# Reshaping a nanobody against a Nonomuraea DUF4158 protein

The surface this nanobody covers is a mostly helical patch of a DUF4158 domain-containing protein from Nonomuraea. Leucines and aromatic rings line it, with charged residues on neighboring loops. All structures here are models, so every effect on binding is a prediction.

Target: MARAPDEDELIEHWLLIGKEPDLLIGRADPSKLALALWLKFFAQHGRFPEGRSELPDEVVAFVAAQVKSPPPS

Starting nanobody: QVQLVESGGGLVQAGGSLRLSCAASGFTLSDSGVAWYRQAPGKEREWVAAILVISGSTRYADSVKGRFTISRDNAKNTVYLQMNSLKPEDTAVYYCNVRKPLPNGGYDDYWGQGTQVTVSA

Structure prediction before any mutation:
């Protein structure tokens, strides 16, 4: 993916779904974002990111919004 | 101090099995990606298998798919590589590599010392 994803790609690939939010419960906040990004990246690519350049700012912001406001339980 | 110790290597006949272990101390693997790599003499290190420990999701190189299984035991802070139907071309030093994602988008990178696997014809 050579460019920033559009809204449909963000929802399709970077929205935390199913049991994914549960895996992050109890983790420290800085670690939550990193883990969520790697969770979704690995699901899409079958490998770990090689560095920050593979995680576009729009993706990071989209995932960050989700982990800052975890759903009520 | 962070430490990774591989074990379980050895000499085995073709068609045999071995289970490698990668045990971590000084940190918890549950927040890490773990991969096995191997390197035969005179060749470049090659990726074999990976697990994202938090989810248990796995991936394999084509050359080992169906024969090798990567797994985790969080209680023992250990990742395993079960190697079945071994072939002489699987002969190599096997290394576990742990990558702990960081908030800045990078990762910490840790390597074990390696464990020798030798598969005789």
């Amino acid at each position: 993916m050579a460019r920033a994803p559009d809204e449909d790609e963000l929802i399709e690939h970077w929205l935390l779904i199913g049991k994914e939010p549960d895996l992050l419960i109890g983790r420290a906040d800085p670690s939550k974002l990193a883990l969520a990004l790697w969770l979704k990246f690995f699901a899409q690519h079958g490998r770990f990111p090689e560095g920050r350049s593979e995680l576009p700012d729009e993706v990071v912001a989209f995932v960050a919004a989700q982990v800052k406001s975890p759903p009520p339980s | 101090q962070v430490q990774l110790v591989e074990s379980g290597g050895g000499l085995v006949q073709a068609g045999g099995s071995l289970r490698l272990s990668c045990a971590a101390s000084g940190f918890t693997l549950s927040d890490s990606g773990v991969a096995w790599y191997r390197q035969a003499p005179g060749k470049e290190r090659e990726w074999v298998a990976a697990i994202l420990v938090i989810s248990g999701s796995t991936r394999y190189a084509d050359s080992v798919k169906g024969r090798f299984t990567i797994s985790r035991d969080n209680a023992k802070n250990t990742v395993y590589l079960q190697m079945n139907s071994l072939k002489p071309e699987d002969t190599a030093v096997y290394y576990c590599n742990v990558r702990k994602p960081l908030p800045n988008g990078g990762y910490d990178d840790y390597w074990g010392q390696g464990t020798q696997v030798t598969v005789s014809a």

Numbering runs sequentially along each chain, without an antibody scheme. Each candidate changes the parent, the best nanobody so far, and is compared with it.

## I54E/R99N

How does predicted affinity respond to I54E/R99N?

Result: It falls sharply, and the model cannot reliably place the nanobody. In the parent, CDR2's I54 rests against target L23, R27 and L35, while CDR3's R99 lies on target W38 and forms a salt bridge with E50. Putting charge on a greasy patch and removing an ion pair could both hurt.

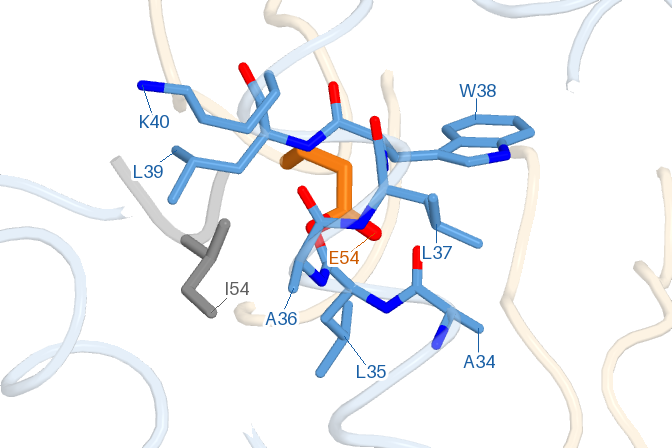
I54E laid onto the parent's pose near target L35, W38 and L39, with the old side chain gray, the new one orange and target residues blue. Dashes in these pictures mark polar contacts in a single prediction; the text counts only contacts that most of the models share.

## S30R/G33W

Is S30R/G33W likely to hurt the interaction?

Result: Yes, badly, and no dependable pose emerges. In the parent's CDR1, S30 hydrogen-bonds to target R27 and G33 grazes target F48. Arginine may repel R27, and tryptophan may not fit.

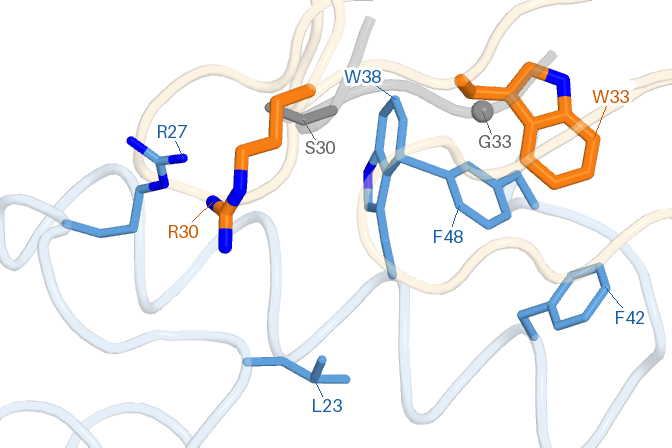
S30R/G33W with target R27, W38 and F48.

## G33R/N104G

Does G33R/N104G reduce predicted binding?

Result: Yes, greatly, leaving the pose uncertain. CDR3's N104 only brushes target R52 in the parent. Crowding at position 33 is again plausible, though the new glycine could also loosen CDR3.

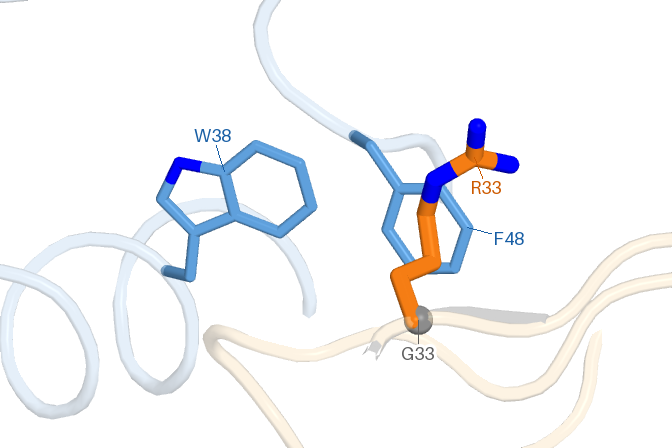
G33R laid onto the parent's pose beside target W38 and F48.

## P101E/G105W

What happens to modeled binding with P101E/G105W?

Result: It weakens, with no trustworthy pose. In the parent's CDR3, P101 sits against target A34 and W38, and G105 skims target G51, R52 and L55. Glutamate may suit that nonpolar spot poorly, or tryptophan may be too bulky.

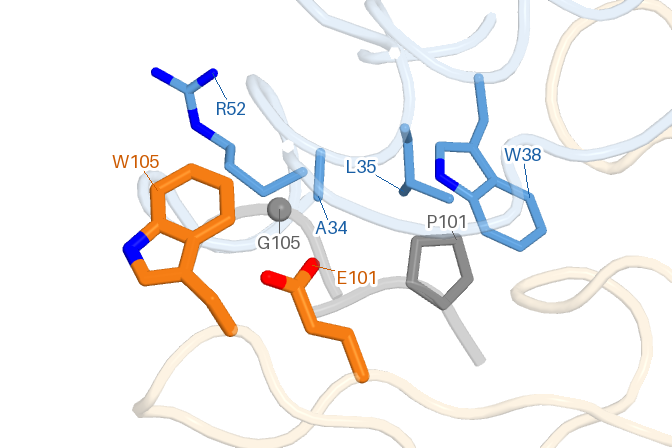
P101E/G105W laid onto the parent's pose near target A34, W38 and R52.

## G105L

Is predicted binding gained or reduced with G105L?

Result: Gained. Where glycine hardly reached the target, leucine nestles against its A34, L37, R52 and V60. Filling this largely nonpolar space apparently outweighs the lost contact between nanobody P101 and target A34. This candidate becomes the parent.

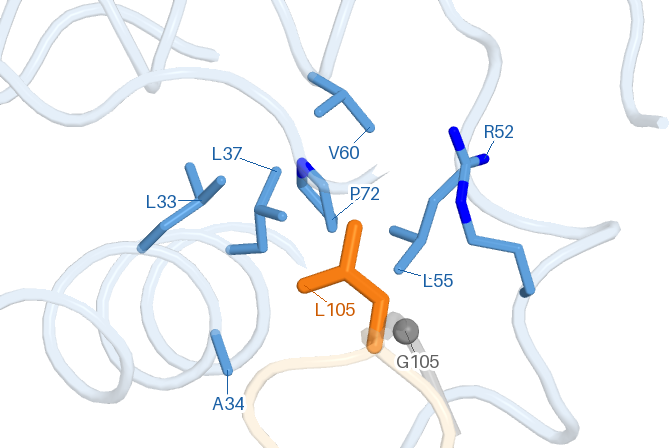
G105L among target A34, L37, R52 and V60.

## Y107F

What does Y107F do to predicted affinity?

Result: It holds steady. Either ring at this CDR3 position leans on target W38 and E50, suggesting that the hydroxyl adds little. The parent keeps tyrosine.

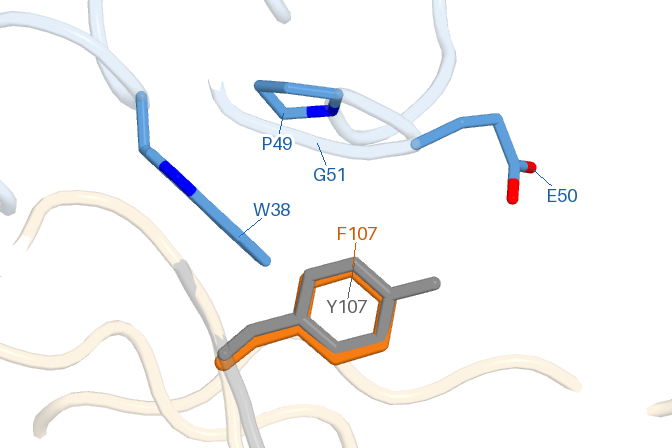
Y107F beside target W38 and E50.

## G33V

Would G33V be expected to harm the interaction?

Result: Yes, and the pose becomes unreliable. The parent's glycine lies just within reach of target W38 and F48. As with tryptophan and arginine, there may be too little room for a side chain.

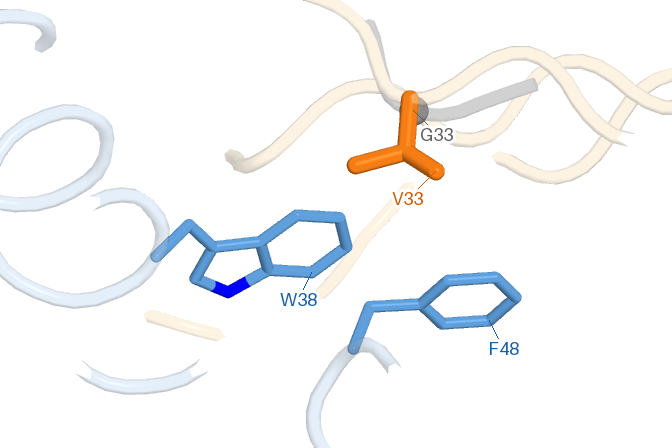
G33V next to target W38 and F48.

## I54Y/P101M

Does I54Y/P101M lower modeled binding?

Result: Yes, it does. Tyrosine keeps isoleucine's partners and adds a hydrogen bond to the backbone of target L23. Methionine extends proline's contact from target W38 to A34 and L35, while nanobody D31 loses touch with L35. The added contacts do not explain the decline, though losing proline's rigidity might.

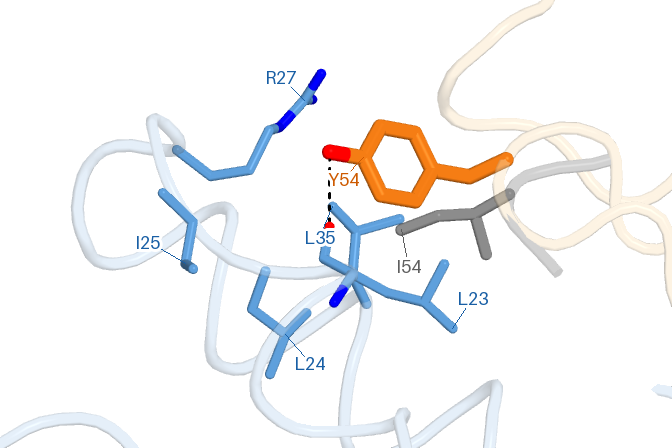
I54Y with target L23, R27 and L35.

## P101A/N104F

Where does P101A/N104F leave predicted binding?

Result: It gets weaker. Alanine still meets target W38, and phenylalanine swaps asparagine's faint contact with target R52 for one with P30. Nanobody Y107 gains a hydrogen bond to the backbone of target E50, but nanobody R59 loses its bond to the backbone of target F42. Proline may help shape CDR3, although it is never replaced alone.

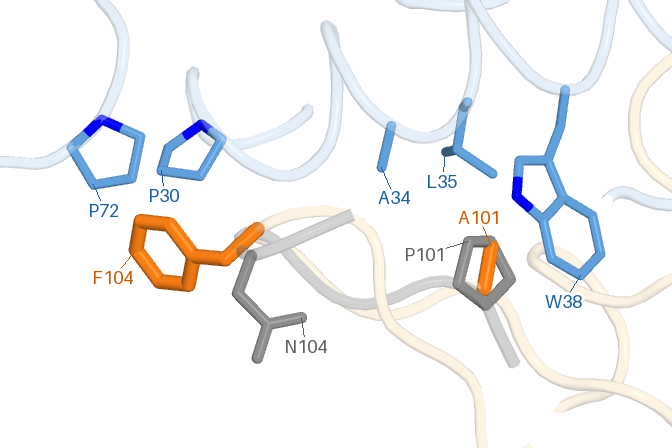
P101A/N104F near target P30, A34 and W38.

## S55V/T58K

Does S55V/T58K gain or lose predicted binding?

Result: Neither; it is about the same. In CDR2, valine settles against target L23, which serine only grazed along with L39. Lysine, like threonine, scarcely reaches target F42. The parent stays.

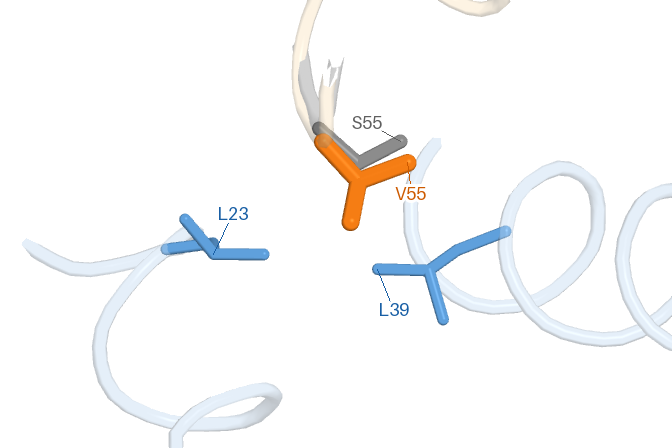
S55V near target L23 and L39.

## Y107F/D109N

How does predicted affinity change with Y107F/D109N?

Result: It rises. The ring retains target W38 and E50, and CDR3 position 109 has no stable target contact before or after. Since Y107F alone is neutral on this parent, the gain probably comes from D109N or the pairing, perhaps through charge or loop shape. Both changes carry forward.

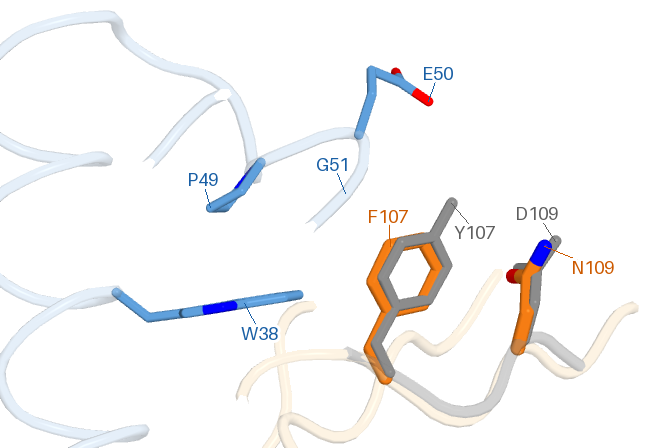
Y107F/D109N, with target W38 and E50.

## T58L

Is T58L likely to impair the interaction?

Result: Yes, it probably does. Leucine remains as marginal to target F42 as threonine, and nanobody D31 regains a salt bridge with target R27 that the starting design has. These contacts leave the loss unexplained.

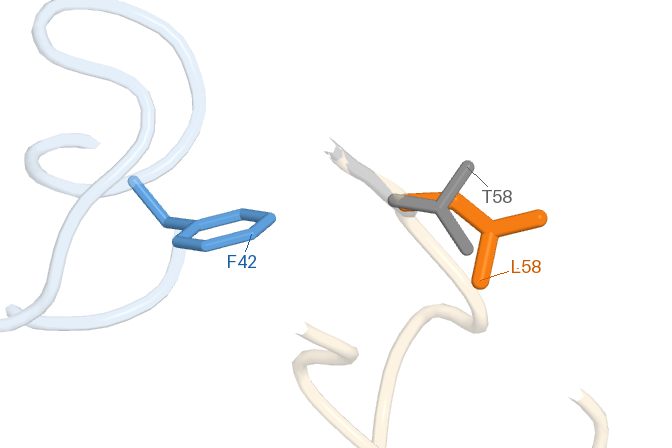
T58L near target F42.

## S32A/K100V

Does S32A/K100V reduce expected binding?

Result: No, it increases it. Neither position, in CDR1 and CDR3 respectively, touches the target steadily before or after. The bridge from nanobody D31 to target R27 returns, but it also does with T58L, so an indirect effect on the loops may be involved. The pair enters the parent together.

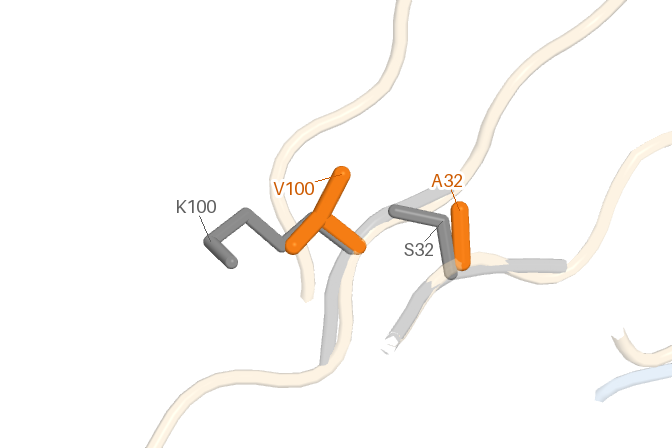
S32A/K100V, with no target residue close enough to draw.

## L102G/N109D

What becomes of modeled binding with L102G/N109D?

Result: It gets much weaker. CDR3 position 102 loses its light touch on target A34, and 109 still has no steady partner. Nanobody P103 leaves target P30, and nanobody R59 loses its hydrogen bond to target F42's backbone. Glycine may slacken the loop, and restoring aspartate may undo the earlier gain.

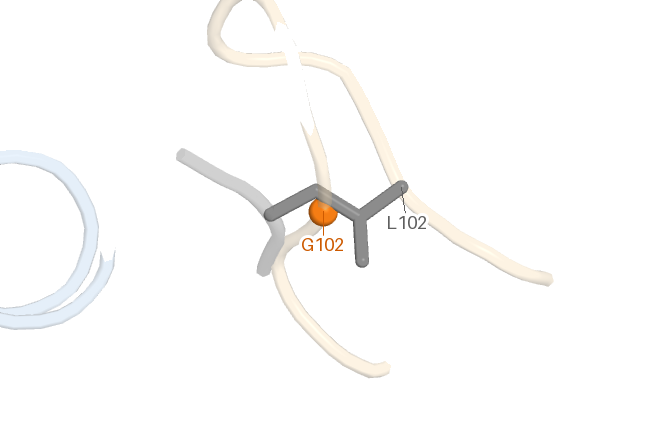
L102G, with no target residue near enough to show.

## R99Y

Is predicted binding raised or reduced by R99Y?

Result: Reduced. Tyrosine preserves arginine's contacts with target W38 and F48 but cannot form its salt bridge with E50. A new contact between nanobody P101 and target L35 does not compensate, suggesting that the charge matters.

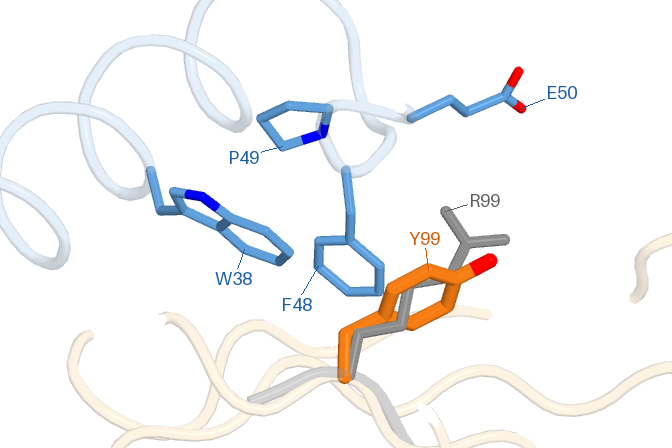
R99Y beside target W38, F48 and E50.

## D31F/S55D

Which way does D31F/S55D move predicted affinity?

Result: It falls. Phenylalanine lies against target R27 and L35 but gives up aspartate's salt bridge with R27. At 55, aspartate presses a charge against target L39, which serine merely brushed. Either could be costly.

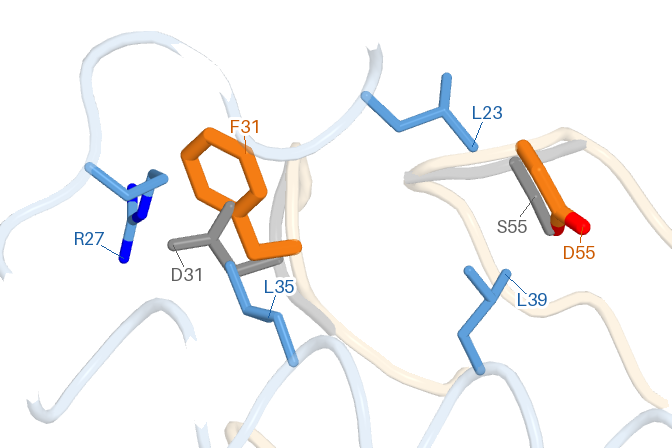
D31F/S55D with target L23, R27, L35 and L39.

## L52V

Should we expect L52V to hurt the interaction?

Result: Yes, it likely does. CDR2's leucine spans target W38, L39, F42 and F48, whereas the shorter valine reaches only the phenylalanines, probably leaving a gap. Nanobody P101 picks up target A34, while nanobody R59 loses its bond to target F42's backbone.

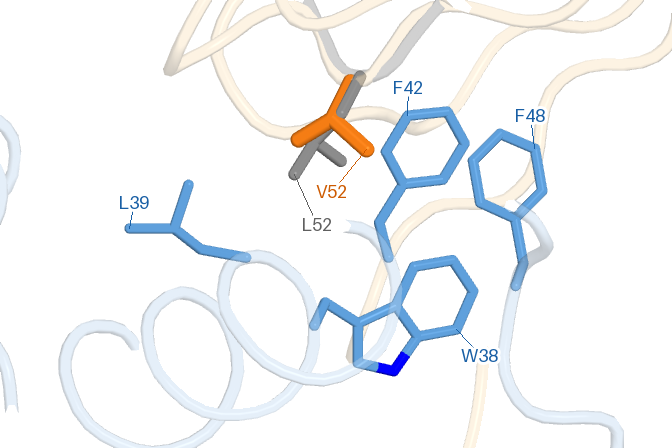
L52V among target W38, L39, F42 and F48.

## I51Y

Does I51Y weaken predicted binding?

Result: No, it holds about level. Both side chains at this CDR2 position only skirt target F42 and F48. Nanobody R59's bond to F42 disappears here too, so losing it is not necessarily costly. The parent is retained.

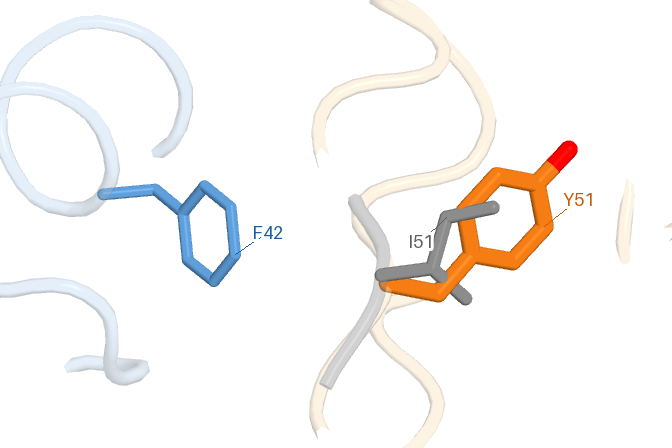
I51Y near target F42.

## The resulting nanobody

The best design carries S32A/K100V/G105L/Y107F/D109N. It has a confidently modeled interface and is predicted to bind far better than the start.

Final sequence: QVQLVESGGGLVQAGGSLRLSCAASGFTLSDAGVAWYRQAPGKEREWVAAILVISGSTRYADSVKGRFTISRDNAKNTVYLQMNSLKPEDTAVYYCNVRVPLPNLGFDNYWGQGTQVTVSA

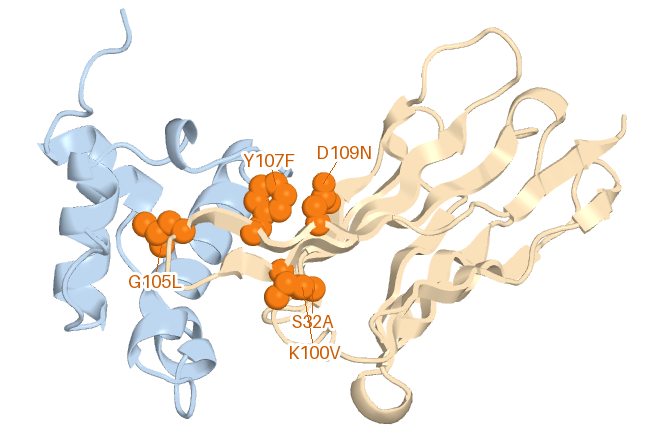
The final complex, with the target pale blue, the nanobody pale orange and side chains that differ from the start as orange spheres.

## What this target wants

The predictions favor nonpolar coverage of the target's W38, L39, F42 and F48. Nanobody L52 spans that cluster, helped by A50, S57, R59, P101 and an aromatic ring at 107. I54 covers target L23 and L35, P103 meets target P30, and leucine at 105 fills the space by target L33, A34, L37 and V60.

Around that core, the models favor complementary charges: nanobody R99 opposite target E50 and, less certainly, nanobody D31 opposite target R27. Nanobody A32, V100 and N109 belong to favorable pairs of changes despite having no steady target contact.

The predictions argue against adding a side chain at nanobody position 33, shortening L52, trading R99's charge for a ring, or placing leucine at 58. Replacing I54, P101 or L102 also looks risky, though that evidence comes only from paired changes.